A binder at this site on the DUF4417 domain-containing protein had to cover a patch of aromatic and aliphatic side chains while accommodating the charged and polar groups among them. Burying nonpolar surface is generally favorable, but burying a polar group without a partner is costly.

Target: MPSKHEQPGWRDVFNARLLNDAQYDGPHDIPWINTTTQLPNRLIAYSEAKRTNDTDQWVCFYQEDHKFLHDVWEEPDIALRTLKRFKGVITPDFSMYRDMPLVQQEFAIFMGHAAGHYWHEHGIPVIPNVRWGDERTYEIACNGVPRCSTISIGALGCLKDRTNRQIFVDGLAYVMDTLSPKTLVVYGSTPEQIFAPYTNAGVNVLRFPSQIELAHHKEVV

Starting binder, 65 residues: MMTKFEELEEAIEDFYRENRGKERGELNRLVDKFYEEMKKFAKENGISKATLLQLFYFAYMKYIR

A model of the two together, with the target as the first chain:
């Protein structure tokens, strides 16, 4: 009988190679992301990064999972080859919904951290994306993220609906209190009411426009 | 011959397929119970937690979302 280590698909399914030399944080074994001190100059979504020669920018994943899941998770050498051409990367924002079972929200966070670890081990400067569902995931969202450093968040669409806005505000307060980042990268919008407390406290809030916002700007001009 | 990994994968996919359409609260309670059962199976057969969670996550995305 073949051993389970020799069975077809075993290594590829669990993606254990993404975790080589990883260290883990918290009761959910979230991989640590070794963050860069570098700051992004511009952000490009991964799907567009694959199509450009303009590599003097940073790659992010604030887009639908199907645009990057294959290259990042199923065939991780594909994304690695693309990302090596760029100045750095923000870790992936794998789909996570507050009405999912908690273990699956945990796994969405785990996948982003595994990818971030893998890219760091291959010499790519990495900034962790921090994402949460509801209060059950606030602590998990902060596991494996260095304090007093740089983190990134997405602020797309969630700010218009009152319930989603409150969850964003509450989770952000928890994350900022817990991680105390010196720099907060924000993909999307930074309404003064939400972000002024952080800028007033000395946090370097760096806002970057979404791909949708950039497309509308080009249309107007 | 089906490997222990393939047995686990099939069980998790069957679980989500059979329970699609259930109310979210009921589904989440069933998932929690089923996850504990599959965690025991995975441990007994040398299947990692990461692999187990991967199977759960992608089966959910396939059949529920």
């Amino acid at each position: 009988m073949p051993s389970k280590h020799e069975q077809p698909g075993w290594r590829d399914v669990f993606n254990a190679r993404l975790l080589n030399d990883a260290q883990y944080d918290g009761p959910h074994d979230i991989p640590w992301i070794n963050t860069t001190t570098q700051l992004p100059n511009r952000l490009i979504a991964y799907s567009e990064a694959k199509r450009t020669n303009d590599t003097d920018q940073w790659v992010c994943f604030y887009q639908e999972d199907h645009k990057f899941l294959h290259d990042v998770w199923e065939e991780p050498d594909i994304a690695l080859r693309t990302l090596k051409r760029f100045k750095g990367v923000i870790t992936p924002d794998f789909s996570m919904y507050r009405d999912m079972p908690l273990v699956q929200q945990e796994f969405a966070i785990f996948m982003g951290h595994a990818a971030g670890h893998y890219w760091h081990e291959h010499g790519i400067p990495v900034i962790p994306n921090v994402r949460w569902g509801d209060e059950r995931t606030y602590e998990i969202a902060c596991n494996g993220v260095p304090r007093c450093s740089t983190i990134s968040i997405g602020a797309l669409g969630c700010l218009k609906d009152r319930t989603n806005r409150q969850i964003f505000v509450d989770g952000l307060a928890y994350v900022m209190d817990t991680l105390s980042p010196k720099t907060l990268v924000v993909y999307g919008s930074t309404p003064e009411q939400i972000f002024a407390p952080y800028t007033n406290a000395g946090v370097n809030v760096l806002r970057f426009p979404s791909q949708i916002e950039l497309a509308h700007h080009k249309e107007v001009v | 011959m089906m490997t222990k990994f393939e047995e686990l994968e099939e069980a998790i996919e069957d679980f989500y397929r059979e329970n699609r359409g259930k109310e979210r609260g009921e589904l989440n309670r069933l998932v929690d119970k089923f996850y504990e059962e599959m965690k025991k199976f995975a441990k007994e057969n040398g299947i990692s937690k990461a692999t187990l969670l991967q199977l759960f996550y992608f089966a959910y995305m396939k059949y529920i979302r």

All structures and outcomes here were computed, and none was measured in a laboratory.

The starting design served as the first lead. Its third helix lay against target V103, F107 and F110, while its second covered target P101 and V103.

## Variant 1: A11M and V31A

After A11M and V31A, the binder showed a large predicted loss in affinity relative to the current lead. Binder A11 had made no consistent contact, whereas V31 had rested against target P101. Shortening the valine may have removed useful packing, but the variant had no reliable pose, and neither mutation was tested alone.

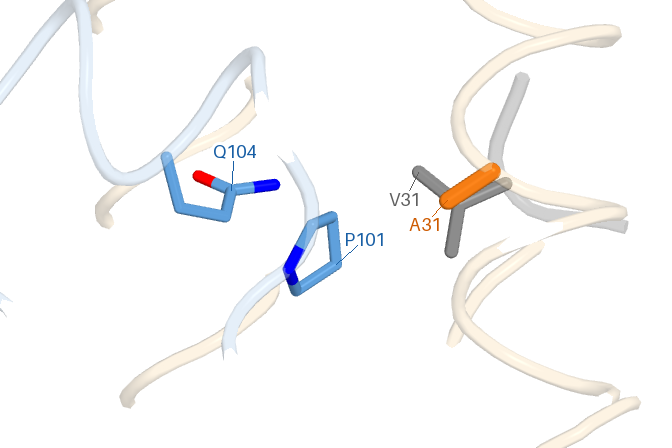
V31A near target P101 and Q104, with the old side chain gray, the new one orange and target residues blue. Here and below, any dashes link polar atoms that lie close in one sampled model; the discussion ignores those that don't recur across predictions.

## Variant 2: Y60W

In the model, Y60W left the binder worse at binding the target. Both tyrosine and tryptophan, in the third helix, contacted target M100, P101 and Q104. The larger ring found no new partner, and the contacts did not explain the loss.

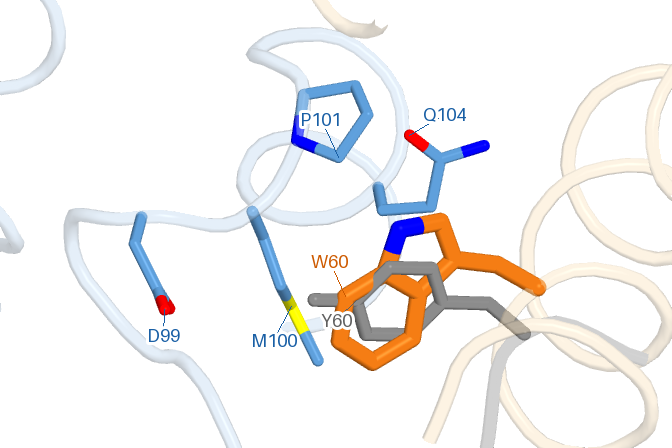
Y60W beside target D99, M100, P101 and Q104.

## Variant 3: A50L and T51A

With A50L and T51A, the binder was predicted to bind more tightly. In the third helix, A50 had reached only target F110, while leucine reached F14, F107 and F110. Position 51 only grazed target V13 and F14 before and after, and binder K49 lost its salt bridge to target E106. Fuller burial among the aromatic rings plausibly outweighed that loss, although neither mutation was isolated. Both were carried forward.

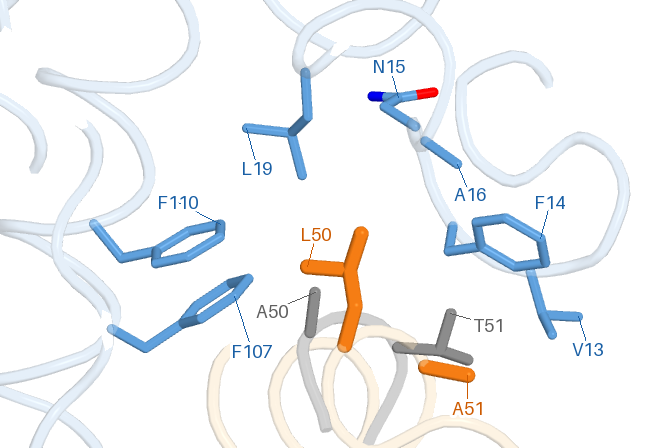
A50L and T51A among target V13, F14, N15, A16, L19, F107 and F110.

## Variant 4: L27F

L27F brought a predicted gain in affinity over the current lead. This second-helix position went from no consistent contact to just brushing target P101, but the pose shifted. Binder D32 gained a hydrogen bond to the backbone of target L102, and binder Y35 now lay against target E106 and hydrogen-bonded to it. Binder L50 left target F107, and binder Y57 lost contacts with target S95 and M100. The benefit probably came indirectly, through reseating the binder, and F27 was kept.

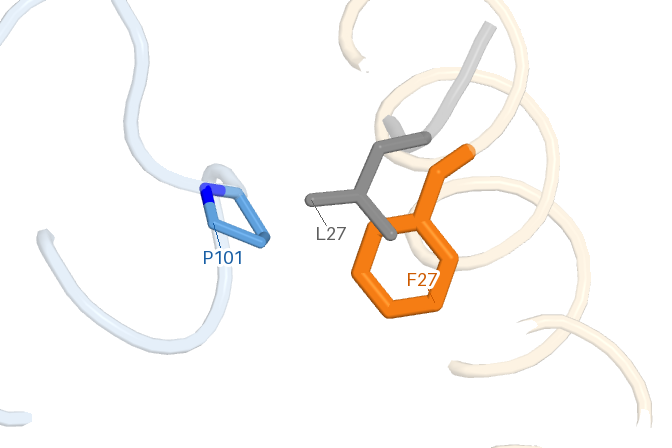
L27F near target P101.

## Variant 5: V31W and L50K

V31W and L50K together made the modelled binder worse at binding. W31 kept target P101, added V103 and hydrogen-bonded to Q104. Binder L50, by now nestled among target A16, L19, W73 and F110, gave way to a lysine that retained only F110. The pose shifted, and the new hydrogen bonds from binder D32 and Y35 disappeared. A charged side chain probably suited this nonpolar pocket poorly, though the tryptophan may also have contributed.

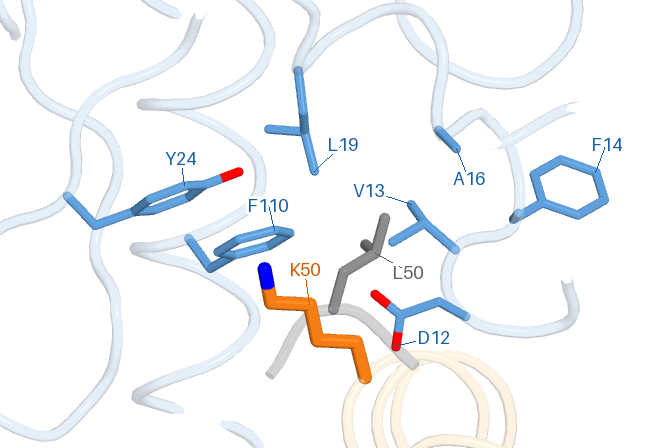
L50K among target D12, V13, F14, A16, L19, Y24 and F110.

## Variant 6: M2L

With M2L, the binder was predicted to bind far less tightly. Neither side chain, in the binder's N-terminal loop, made consistent contact with the target, so the contacts offered no explanation.

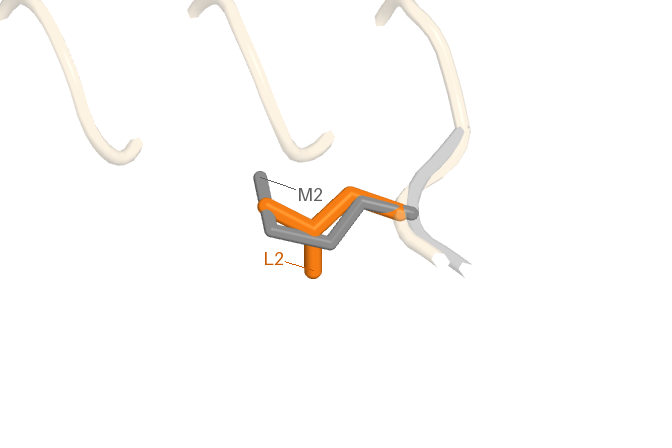
M2L with the old binder laid onto the new pose and no target residue close enough to draw.

## Variant 7: L50M

After L50M, predicted affinity fell far below that of the current lead. Methionine kept target L19 and F110 and reached W10, but gave up A16 and W73. Binder Y35 also lost its hold on target E106. Hydrophobicity alone seemed insufficient, and leucine's compact, branched shape may have fitted better than a longer, flexible chain.

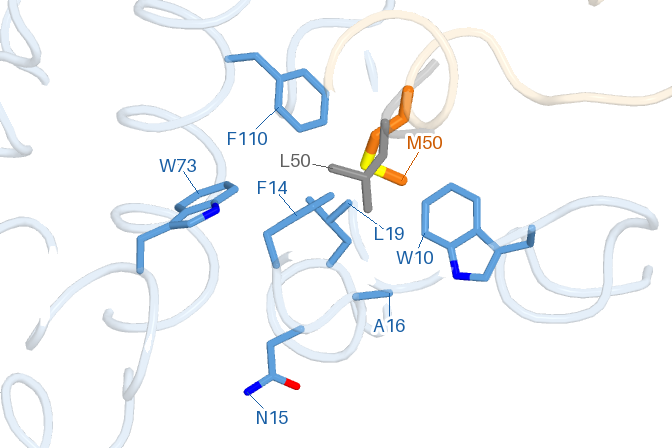
L50M among target W10, F14, N15, A16, L19, W73 and F110.

## Variant 8: L50Q

In the model, L50Q left the binder much worse at binding. Glutamine contacted target W10 and F110 but lost A16, L19 and W73. The pose shifted, and binder D32 and Y35 lost their hydrogen bonds. A polar amide was probably a poor match for the pocket, and like lysine and methionine it missed target A16 and W73.

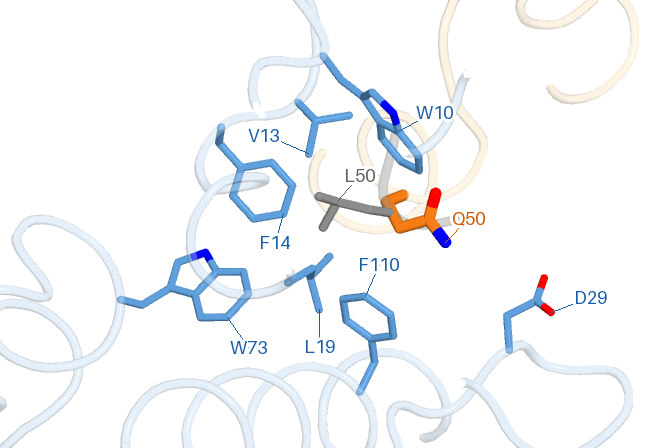
L50Q among target W10, V13, F14, L19, D29, W73 and F110.

## Variant 9: Y60W

With Y60W, now on a lead carrying L50, A51 and F27, the binder was predicted to bind more tightly. Tyrosine had lain against target P101 and Q104, whereas tryptophan only skimmed Q104. As the pose shifted, binder K39 gained a salt bridge to target E106 and binder Q54 a hydrogen bond to the backbone of target F14, while binder F56 lost its backbone hydrogen bond to target Q104. The reversal from variant 2 suggested that this ring's value depended on how the rest of the binder sat. W60 joined the lead.

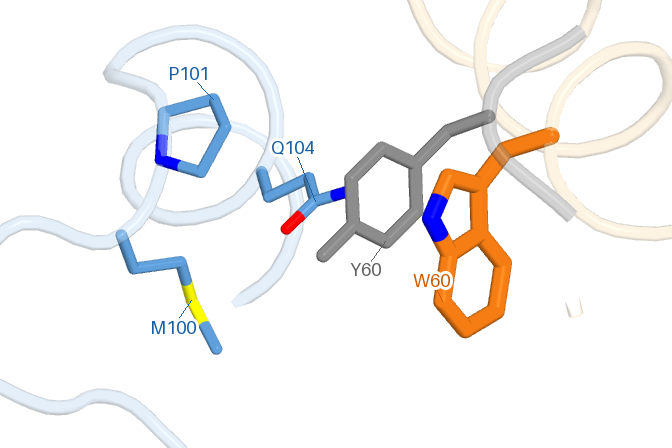
Y60W beside target M100, P101 and Q104.

## Variant 10: F5L and Y35F

F5L and Y35F produced a large predicted loss in affinity. In the first helix, F5 had contacted target W10 and F14, but leucine kept only W10. F35 retained target V103 but, lacking the hydroxyl, could not hydrogen-bond to E106. Binder K39 lost its salt bridge to that glutamate too. Either reduced aromatic packing or the lost polar bonds could have been responsible.

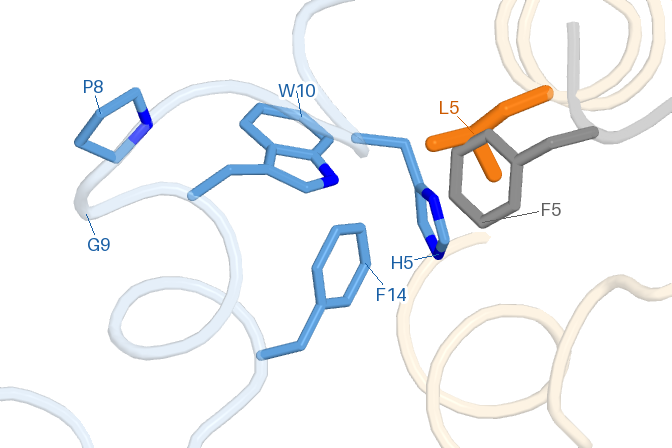
F5L near target H5, P8, G9, W10 and F14.

## Variant 11: E36K

E36K left the modelled binder far worse at binding. The second-helix glutamate had only grazed target L102, and lysine made no consistent contact. Charge reversal may have disturbed the local electrostatics, but the contacts did not account for so large a drop.

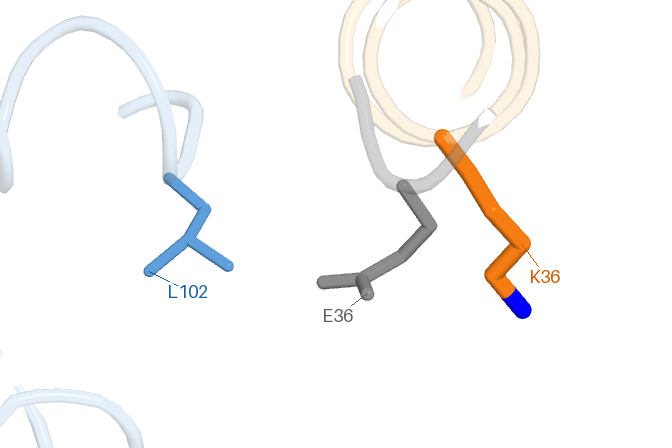
E36K near target L102.

## Variant 12: F5M and F56Q

With F5M and F56Q, the binder was predicted to bind much less tightly. Position 5 traded packing with target W10 and F14 for glancing contact with R11 and D12. In the third helix, position 56 left target V103 and only brushed Q104. The shifted pose gave binder R24 a salt bridge to target D99 but broke the polar bonds of binder D32 and Y35. Removing either aromatic ring may have unseated the binder.

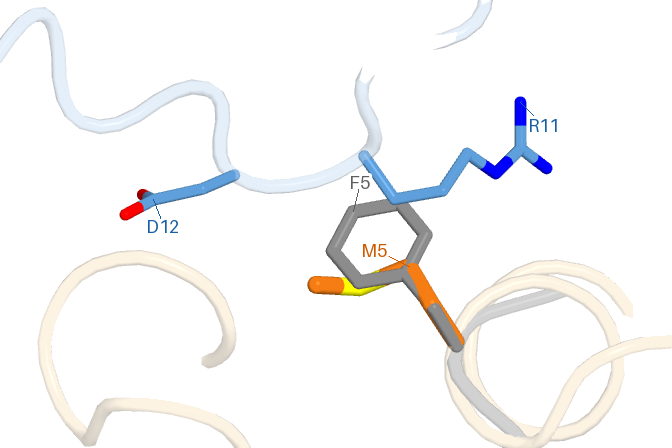
F5M near target R11 and D12, with the old binder laid onto the new pose.

## Variant 13: L53A

After L53A, predicted affinity fell below that of the current lead. The third-helix leucine had spanned target F107 and F110, while alanine reached only F107. The pose shifted, separating binder F5 from target W10 and binder Y35 from target E106. A methyl group was probably too small to cover both rings.

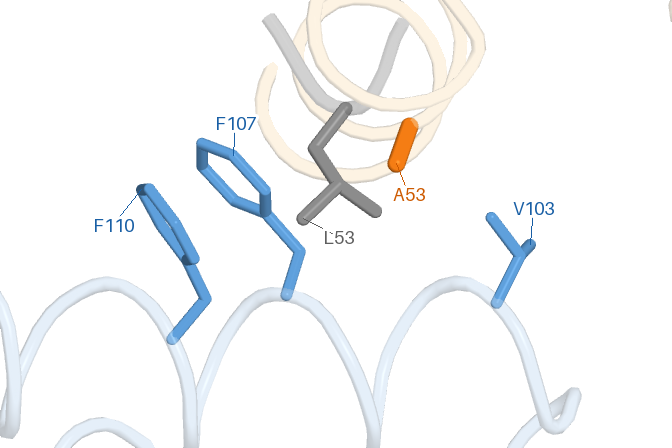
L53A beside target V103, F107 and F110.

## Variant 14: D32S

In the model, D32S left the binder far worse at binding. Aspartate had hydrogen-bonded to the backbone of target L102 and formed a salt bridge with target R136. Serine, shorter and uncharged, did neither. The pose shifted, and binder Y35 and K39 both released target E106, suggesting that the carboxylate helped hold the second helix in place.

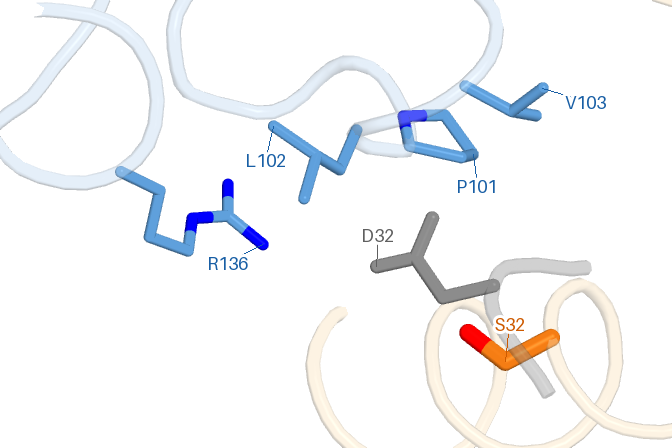
D32S near target P101, L102, V103 and R136.

## Variant 15: R24Y and F56L

With R24Y and F56L, predicted binding was far weaker. In the second helix, Y24 reached target D99, where arginine had lacked consistent contact in the current lead. L56 lost target V103 and only skimmed Q104, and the shifted pose cost binder D32 both polar bonds. As in variant 12, the phenylalanine may have mattered, but its replacement was never tested alone.

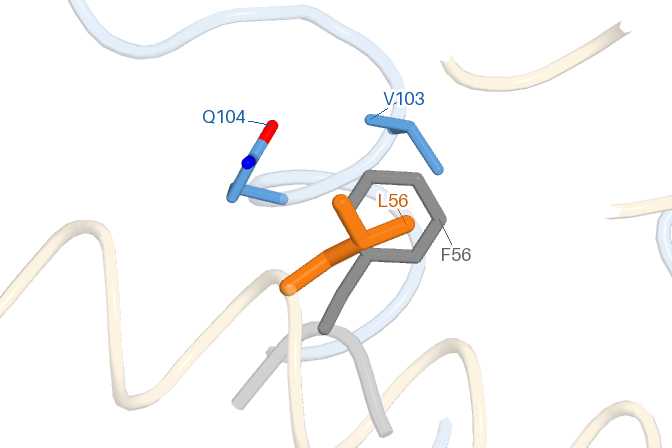
F56L beside target V103 and Q104.

## The final design

Variant 9, carrying L27F, A50L, T51A and Y60W, was the best overall, with a confidently modelled interface and far better predicted binding than the start.

Final sequence: MMTKFEELEEAIEDFYRENRGKERGEFNRLVDKFYEEMKKFAKENGISKLALLQLFYFAWMKYIR

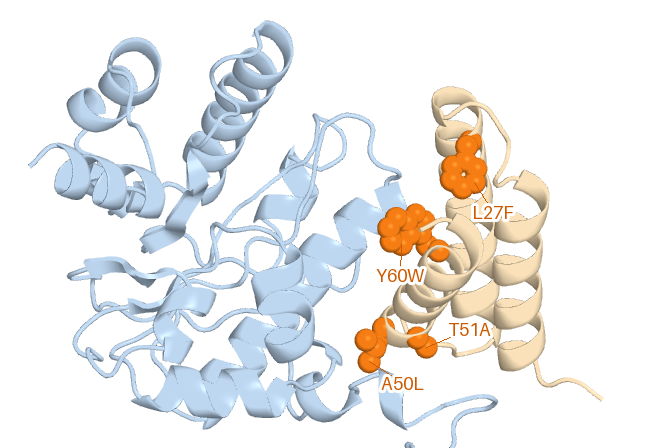
The final complex, with the target pale blue, the binder pale orange and side chains differing from the start as orange spheres.

## What the target wanted

The predictions favored a nonpolar core on the binder's third helix: leucine at 50 against target F14, A16, L19, W73 and F110, and leucine at 53 across target F107 and F110. Binder Q54 added hydrogen bonds to target W73 and the F14 backbone. Evidence for phenylalanine at binder 5 and 56 and valine at 31 came only from paired mutations.

On the second helix, they favored polar groups with defined partners: aspartate at 32 for target R136 and the L102 backbone, with Y35 and K39 meeting target E106. Binder F27 and W60 appeared to help indirectly, the latter only in the later background.

The predictions disfavored polar or long, flexible side chains at binder 50, alanine at 53, serine at 32 and lysine at 36. Even M2L, with no consistent target contact, was heavily penalized, so positions outside the interface could not be assumed free to change.